# Antibody Fv variants against an RNA-binding S4 domain-containing protein

The target is an RNA-binding S4 domain-containing protein from Hyphomicrobiales.

Target sequence: MPGTPPPPAGAEPARQRLDKWLWFTRVVKTRSLAARLVTEGHVRVNSVRVETASKAVKPGDVVTVALERHVRVLKVLAGGERRGPAPEAQTLYEDLAPRPSPSAGADAESDADEADG

Starting Fv, numbered sequentially along each chain: VH: QVQLQQSGSELVRPGASVKLSCKASGYTFTKQWIHWVKQRPGQGLEWIGTIFPGDGSTYYDEKFKNKATLTVDTSSSTAFMQLSSLTSEDSAVYFCTRDLIQGRKFYGFAYWGQGTLVTVSA VL: QAVVTQESALTTSPGETVTLTCRSSTGAITKSNSVNWVQEKPDHFFTGLIGDMNNRVPGVPARFSGSLIGHKAALTITGAQTEDESVYFCALLDDKDRVFGGGTKLTVL

Predicted structure:
């Protein structure tokens, strides 16, 4: 099985584009929706407005996402490698403003679809 | 109803420290950044720094990073600012203010405390 | 560090439209900037008016609006009222700068 080589030595730890990170964490269903959420001014990183979808985030950053019916506040723990299932996505962040969980079978994406308006 | 209730005025001597408080009510304290702002007569407003009560993350203006220390007590929904090594330049009214985020929008410095007067006098 | 500049004083009359402006020393203000407007009434009574250039804080009268005009942020009061006599501050907030303007004293005669 061919392996993916590790990142080059000297790379900064775990920086990732904000639009990818929002997509990998399942805040939104698609990367294009993530980019739009950012470029339309609905996202802040460390209390600062961000409109550049390629803005890098790193562990320790606090990402605030203003959605139609709620606010997500997520502390970055790591960058992702793919958009995996919800348990994998949840390893990428700490939810600093948790909501009551929906009933079994719902996932964290259900409210993110409202951000594309 | 959102309220930010600040502690009473302070008269202190040069070289001392003072700790100001800002008690929040009417919203979820841990979900919103709290900012601190200084107003001296004739000098307008200066942003000092901000704290996220959810995890204690802080950011300071460079001029204040060795002057101000921001903390929170989430159990009492209270933000604090300690000012150290006071001089006459620190005599001012100090405000806490908070963002409002709803309906996909950020409203900036929407709600303000009433201010705390600090007077540094020999 | 940016310097944010506002008119020091403006005078208007009840019923008139007045526009206050806010500019940055480091370049054009654009839609990507977060610009806030705040009103100070006597005895240090501050209230937020506008966030993120044009988001009117709930409960703020509809006569207040925020916009981008050319390379400046603007606060427009359409149909000024005597109680609008106040000092108005803009604030420019971004990664490198969190800076208030000097404030505009609005007199309504």
């Amino acid at each position: 099985m061919p392996g993916t080589p590790p990142p080059p030595a000297g790379a900064e730890p775990a920086r990732q584009r904000l639009d990818k990170w929002l997509w990998f964490t399942r805040v939104v269903k698609t990367r294009s929706l993530a980019a739009r959420l950012v470029t339309e001014g609905h996202v802040r990183v460390n209390s600062v407005r961000v409109e550049t979808a390629s803005k890098a985030v790193k562990p320790g950053d606090v990402v605030t996402v203003a959605l139609e019916r709620h606010v997500r506040v997520l502390k970055v723990l790591a960058g992702g490698e793919r958009r995996g299932p919800a348990p994998e996505a949840q390893t990428l962040y700490e939810d600093l403003a948790p909501r009551p969980s929906p009933s079994a079978g719902a996932d964290a994406e259900s409210d993110a679809d409202e951000a594309d308006g | 109803q959102v309220q930010l209730q600040q502690s009473g005025s302070e008269l202190v001597r040069p070289g001392a420290s003072v700790k100001l408080s800002c008690k929040a009510s009417g919203y979820t304290f841990t979900k919103q950044w709290i900012h601190w702002v200084k107003q001296r007569p004739g000098q307008g407003l200066e942003w000092i720094g901000t704290i996220f009560p959810g995890d204690g993350s802080t950011y300071y203006d460079e001029k204040f990073k060795n002057k101000a220390t921001l903390t929170v007590d989430t159990s009492s929904s209270t933000a604090f600012m300690q000012l150290s090594s006071l001089t006459s330049e620190d005599s001012a009214v100090y405000f806490c203010t908070r963002d409002l985020i709803q309906g996909r929008k950020f409203y900036g410095f929407a709600y303000w405390g009433q201010g705390t007067l600090v007077t540094v006098s020999a | 560090q940016a310097v944010v500049t506002q008119e020091s004083a403006l005078t208007t009359s009840p019923g008139e439209t007045v526009t206050l402006t806010c500019r940055s020393s480091t370049g054009a203000i654009t839609k990507s900037n977060s610009v806030n407007w705040v009103q100070e009434k006597p005895d240090h009574f501050f209230t937020g008016l506008i966030g993120d250039m044009n988001n009117r804080v709930p409960g703020v009268p509809a006569r207040f609006s925020g916009s981008l005009i050319g390379h400046k942020a603007a606060l427009t009061i359409t149909g000024a009222q005597t109680e609008d006599e106040s000092v108005y501050f803009c604030a420019l907030l971004d990664d490198k700068d969190r800076v208030f303007g000097g404030g505009t004293k609005l007199t309504v005669l």

All structures and effects on binding described here are model predictions, and none has been measured.

## 1. Heavy-chain Gly103Lys and light-chain Asp52Ser

Heavy-chain Gly103 (CDR-H3), which grazes target Leu67 and Glu68, becomes lysine. Light-chain Asp52 (CDR-L2), which forms salt bridges with target Arg44 and Arg49, becomes serine. The pair is expected to reduce affinity sharply and is dropped.

Lysine adds no firm contact, and serine only brushes target Arg49. Removing a negative charge beside the arginines is the likelier cause, although the changes are not separated.

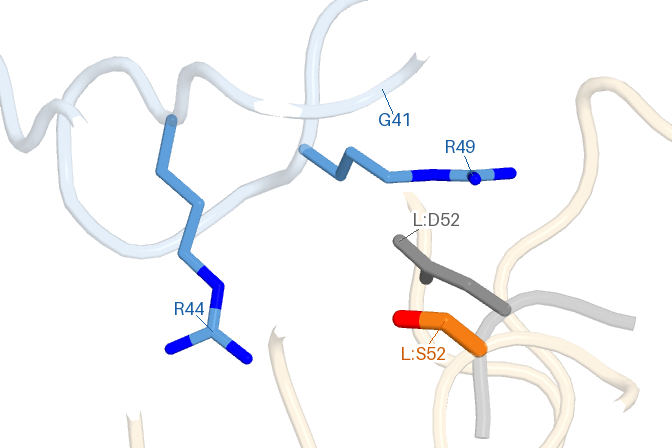
Light-chain Asp52Ser near target Arg44 and Arg49, with the old side chain gray, the new one orange and target residues blue. These views use one predicted model apiece and draw its polar contacts as dashes; the text counts only contacts that most of the models share.

## 2. Heavy-chain Trp33His

Heavy-chain Trp33 (CDR-H1) lies against target Asn46, Ser47 and Val62. With histidine in its place, the Fv is predicted to bind far worse, so tryptophan stays.

The variant cannot be placed reliably on the target. A smaller, more polar ring probably fails to cover the surface that the indole buries.

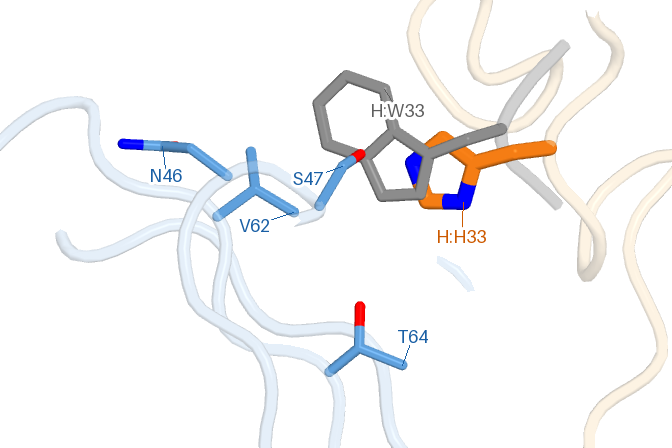
Heavy-chain Trp33His with target Asn46, Ser47 and Val62.

## 3. Heavy-chain Ile101Thr

Threonine replaces heavy-chain Ile101 (CDR-H3), which rests on target Ala66 and Val71. Predicted affinity is essentially unchanged, and the starting Fv remains the best design so far.

Threonine keeps the contact with target Val71 but not Ala66. Elsewhere, light-chain Asp52 loses its salt bridge to target Arg44, while light-chain Asn33 gains a backbone hydrogen bond to target Arg49. These and other shifts may roughly cancel.

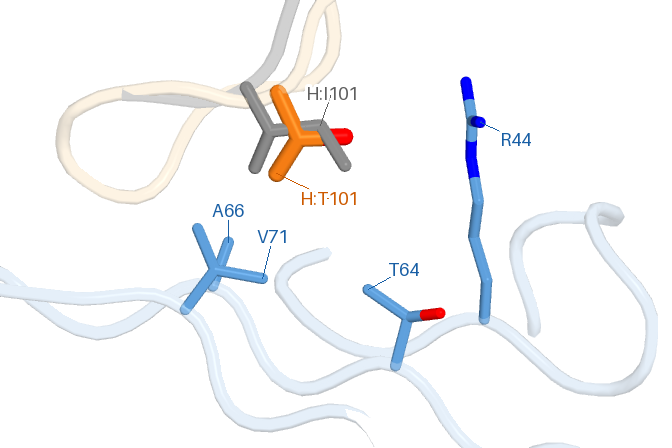
Heavy-chain Ile101Thr with target Ala66 and Val71.

## 4. Heavy-chain Phe52Tyr and light-chain Ser32Glu

Heavy-chain Phe52 (CDR-H2), seated on target Val62, Val73 and Leu96, becomes tyrosine. Light-chain Ser32 (CDR-L1), in contact with target Glu51, becomes glutamate. The combination is computed to be strongly unfavorable and is discarded.

Tyrosine loses target Val62, and glutamate only skims target Glu51 and Thr52. A hydroxyl on a hydrophobic patch, an acid beside another acid, or both could be responsible.

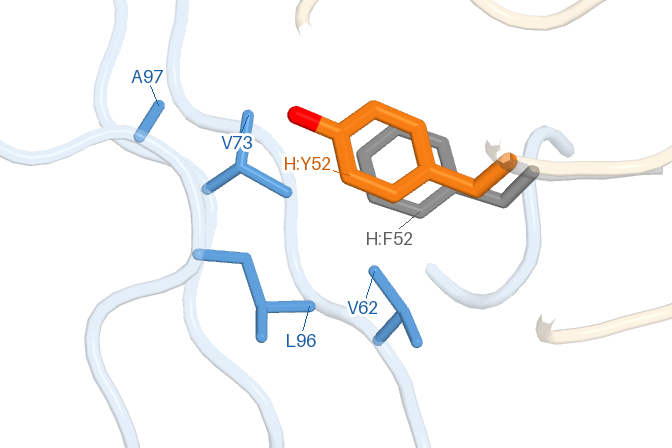
Heavy-chain Phe52Tyr with target Val62, Val73 and Leu96.

## 5. Light-chain Asp52Leu

This variant puts leucine in place of light-chain Asp52, the partner of target Arg44 and Arg49. It is predicted to bind much worse, and aspartate is retained.

No dependable bound structure emerges. Leucine resembles aspartate in shape but has no charge, which suggests that this arginine-rich surface needs the carboxylate.

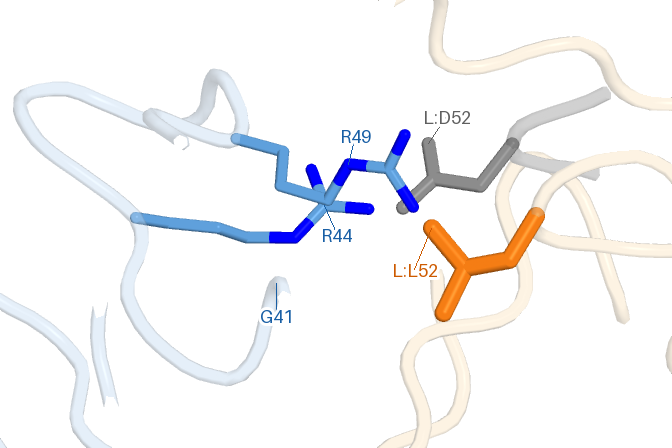
Light-chain Asp52Leu with target Arg44 and Arg49.

## 6. Heavy-chain Ser57Arg

Heavy-chain Ser57 (CDR-H2), in marginal contact with target Val62, is changed to arginine. This is expected to reduce affinity and is not kept.

Arginine lies against target Gly60 and Val62 and hydrogen-bonds to the Gly60 backbone. It also brings a positive charge close to target Lys75, and that repulsion may outweigh the added contacts.

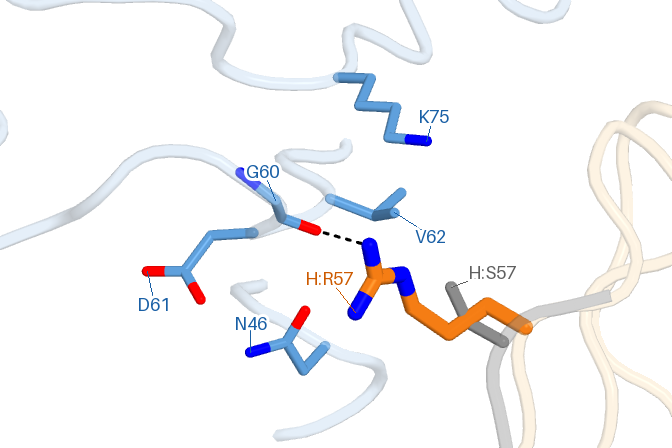
Heavy-chain Ser57Arg with target Gly60, Val62 and Lys75.

## 7. Light-chain Asp95Asn

Light-chain Asp95 (CDR-L3) touches target Val48 and forms a salt bridge with target Lys55. Replacing it with asparagine is computed to be unfavorable, so the starting Fv stands.

Asparagine preserves the contact with target Val48, but the salt bridge disappears. Because the side chains are nearly the same size, the lost charge is the probable cause.

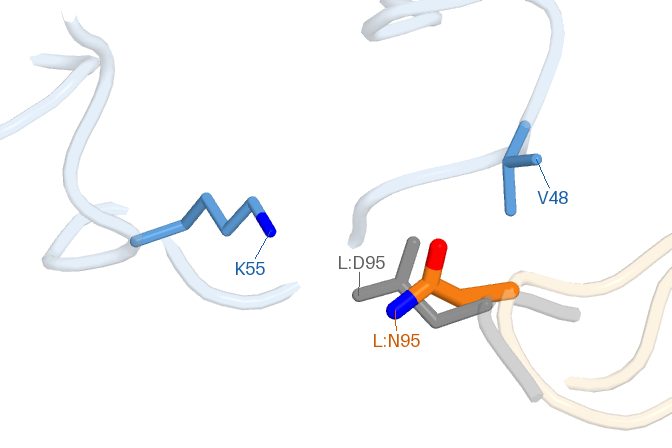
Light-chain Asp95Asn with target Val48 and Lys55.

## 8. Heavy-chain Ile34Thr

Heavy-chain Ile34 (CDR-H1), which has no persistent contact with the target, becomes threonine. The change is expected to enhance affinity, and this variant becomes the best design so far.

Threonine also stays clear of the target, so contacts do not explain the gain. An indirect effect on the loop carrying heavy-chain Trp33 is possible.

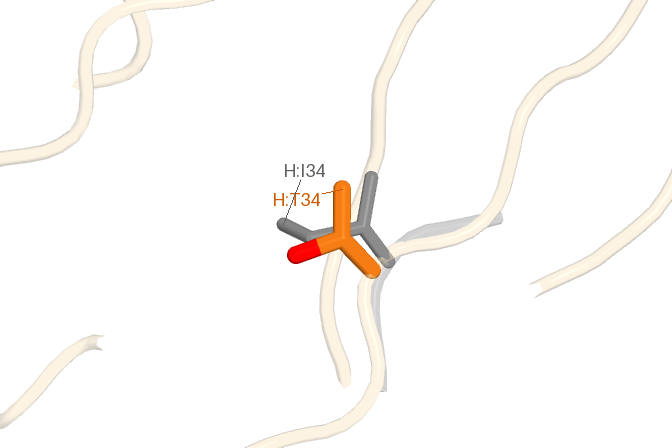
Heavy-chain Ile34Thr, with no target residue close enough to draw.

## 9. Heavy-chain Phe106Leu and light-chain Asp52Glu

Leucine replaces heavy-chain Phe106 (CDR-H3), which covers target His42, Arg44, Thr64 and Ala66. Glutamate replaces light-chain Asp52, which pairs with target Arg44 and Arg49. Relative to the Ile34Thr design, the variant is predicted to bind far worse and is set aside.

Glutamate maintains the salt bridges, whereas leucine reaches only target Arg44. Heavy-chain Arg104 also loses its backbone hydrogen bond with target Leu67. The missing ring is the likelier cause, though a cost from the longer acid cannot be excluded.

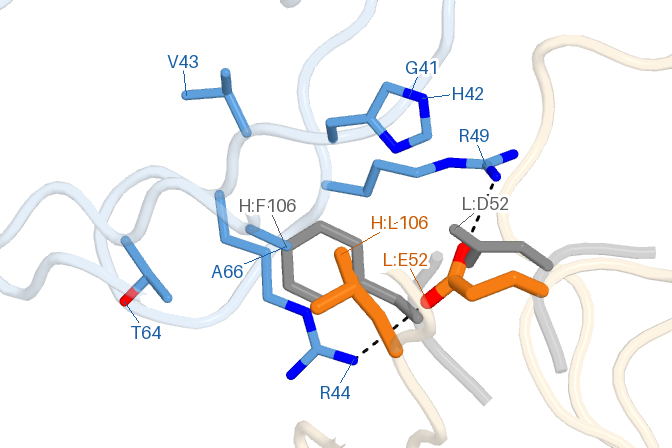
Heavy-chain Phe106Leu and light-chain Asp52Glu with target His42, Arg44, Arg49, Thr64 and Ala66.

## 10. Heavy-chain Ser57Asn and Phe106Thr

Heavy-chain Ser57, which brushes target Val62 and Lys75, becomes asparagine. Heavy-chain Phe106, spread over target His42, Arg44, Thr64 and Ala66, becomes threonine. Together they are expected to reduce affinity greatly, and neither is kept.

The binding geometry becomes uncertain. Threonine is probably too small to replace the ring, but asparagine may also contribute.

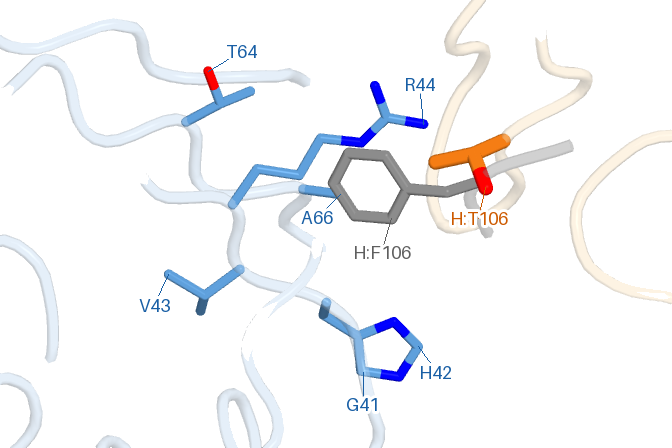
Heavy-chain Phe106Thr with target His42, Arg44, Thr64 and Ala66.

## 11. Heavy-chain Phe52Leu

In the best design so far, heavy-chain Phe52 contacts target Val73 and Leu96. Substituting leucine is computed to be favorable, and the change is carried forward with Ile34Thr.

Leucine settles against target Val62 instead. A compact, branched hydrophobic side chain may fit this patch better than an aromatic ring, even though it spans less of it.

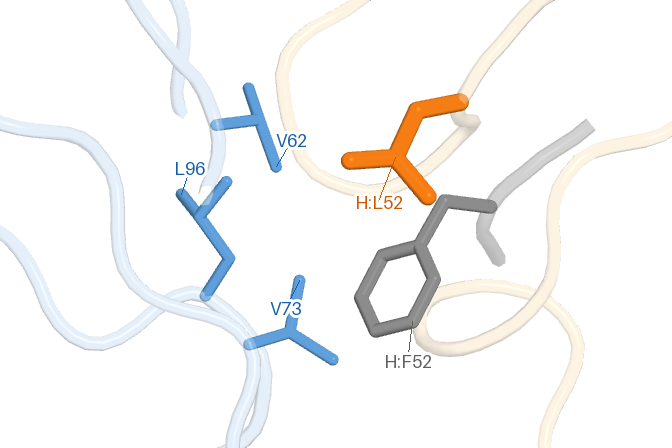
Heavy-chain Phe52Leu with target Val62, Val73 and Leu96.

## 12. Heavy-chain Gly56Tyr and light-chain Ser32Asn

Heavy-chain Gly56 (CDR-H2), with no lasting target contact, becomes tyrosine. Light-chain Ser32, now hydrogen-bonded to target Glu51, becomes asparagine. The variant is predicted to bind worse than the best design so far and is dropped.

Tyrosine finds no partner. Asparagine touches target Glu51 without the hydrogen bond, but makes a backbone hydrogen bond to target Arg49. The cost could come from this exchange or from losing a glycine that helps the loop turn.

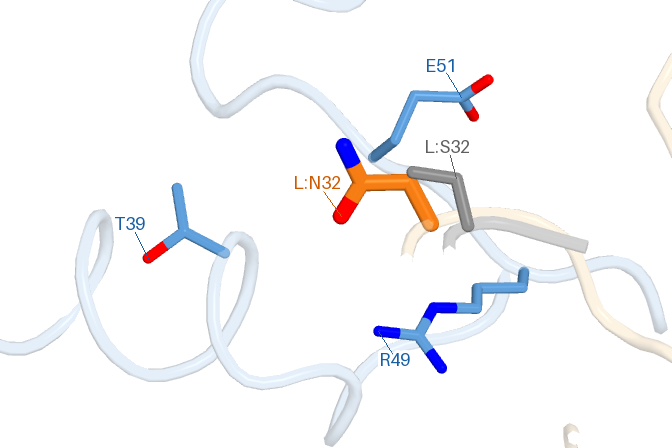
Light-chain Ser32Asn with target Arg49 and Glu51.

## 13. Heavy-chain Asp55Tyr and light-chain Asn33Leu

Tyrosine replaces heavy-chain Asp55 (CDR-H2), which forms a salt bridge with target Lys75 and touches target Leu96. Leucine replaces light-chain Asn33 (CDR-L1), which grazes target Arg49. The pair is computed to be unfavorable and is not adopted.

Tyrosine contacts the same target residues, but offers Lys75 a neutral hydrogen bond in place of an ion pair. Leucine makes no stable contact, and light-chain Ser32 loses its hydrogen bond to target Glu51. Either change could account for the decline.

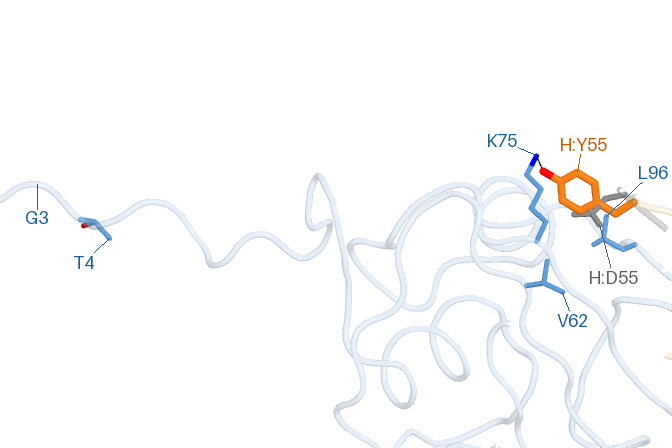
Heavy-chain Asp55Tyr with target Lys75 and Leu96.

## 14. Heavy-chain Ile101Met and Phe106Trp

Heavy-chain Ile101, on target Ala66 and Val71, becomes methionine. Heavy-chain Phe106, on target His42, Arg44, Thr64 and Ala66, becomes tryptophan. A large reduction in affinity is expected, and both changes are discarded.

Methionine retains only target Val71, and tryptophan only target Arg44 and Thr64. Heavy-chain Arg104 gains a hydrogen bond to the target Ala66 backbone but loses those to target His42 and Leu67. The bulkier ring may unseat CDR-H3, although its effect is not isolated.

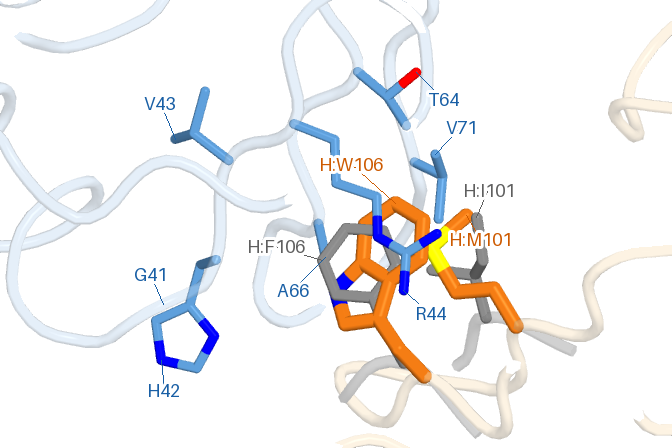
Heavy-chain Ile101Met and Phe106Trp with target His42, Arg44, Thr64, Ala66 and Val71.

## 15. Heavy-chain Gln32Glu and Gly108Asn

Heavy-chain Gln32 (CDR-H1) becomes glutamate and heavy-chain Gly108 (CDR-H3) becomes asparagine; neither original residue contacts the target consistently. This variant is predicted to bind better, and both changes are kept.

Glutamate forms a salt bridge with target Arg44, and asparagine hydrogen-bonds to the backbone of target Ser47. Nearby, heavy-chain Ile101 trades target Ala66 for Arg44, and heavy-chain Phe106 trades target Thr64 for Val43. The new polar contacts plausibly explain the gain, but their separate contributions are unknown.

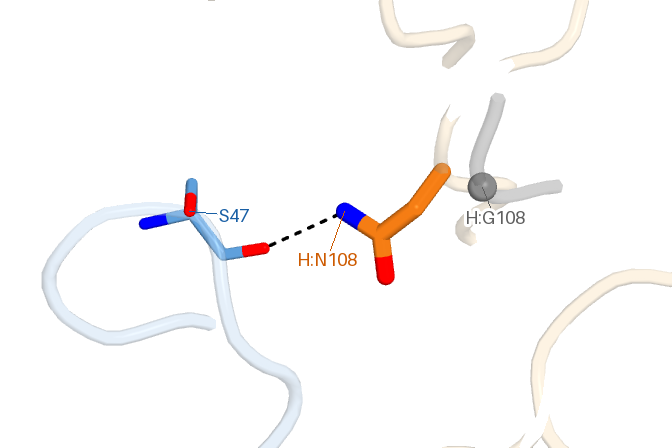
Heavy-chain Gly108Asn near target Ser47, with the previous binder superimposed on the new pose.

## Final design and target preferences

The best design overall is variant 15, which carries heavy-chain Gln32Glu, Ile34Thr, Phe52Leu and Gly108Asn. It is predicted to bind far better than the starting Fv, and its interface is modelled with confidence.

Final sequence: VH: QVQLQQSGSELVRPGASVKLSCKASGYTFTKEWTHWVKQRPGQGLEWIGTILPGDGSTYYDEKFKNKATLTVDTSSSTAFMQLSSLTSEDSAVYFCTRDLIQGRKFYNFAYWGQGTLVTVSA VL: QAVVTQESALTTSPGETVTLTCRSSTGAITKSNSVNWVQEKPDHFFTGLIGDMNNRVPGVPARFSGSLIGHKAALTITGAQTEDESVYFCALLDDKDRVFGGGTKLTVL

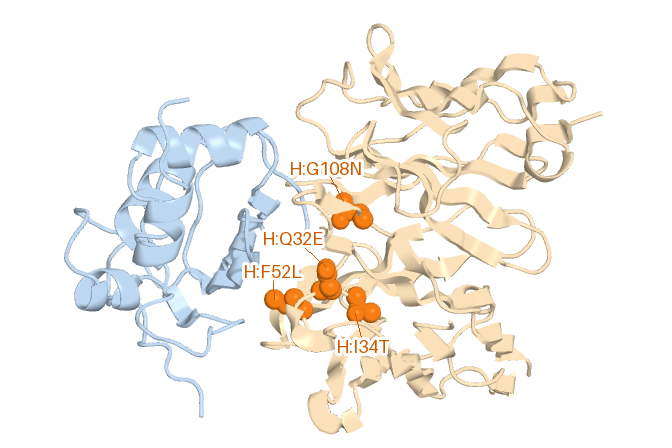
The final complex, with the target pale blue, the binder pale orange and side chains that differ from the start as orange spheres.

The predictions favor acidic side chains opposite the target's basic residues. Heavy-chain Glu32 meets target Arg44, heavy-chain Asp55 meets target Lys75, light-chain Asp52 meets target Arg49, and light-chain Asp95 meets target Lys55. The evidence is most direct for the light-chain aspartates, where single neutral replacements are unfavorable.

They also favor closely fitted hydrophobic groups: heavy-chain Trp33 over target Asn46, Ser47 and Val62, heavy-chain Leu52 against target Val62, and heavy-chain Phe106 across target His42 to Arg44. Heavy-chain position 101 tolerates threonine, and the same residue is preferred to isoleucine at the noncontacting heavy-chain position 34. In the final model, heavy-chain Arg104 adds a salt bridge to target Glu68, while heavy-chain Tyr59 and Asn108 and light-chain Arg98 hydrogen-bond to the target's Asn46–Ser47 loop.

The predictions argue against neutralizing the paired acids, placing a positive charge near target Lys75, or shrinking heavy-chain Trp33. Replacing heavy-chain Phe106 with a smaller or larger residue also appears costly, though each such variant carries a second change.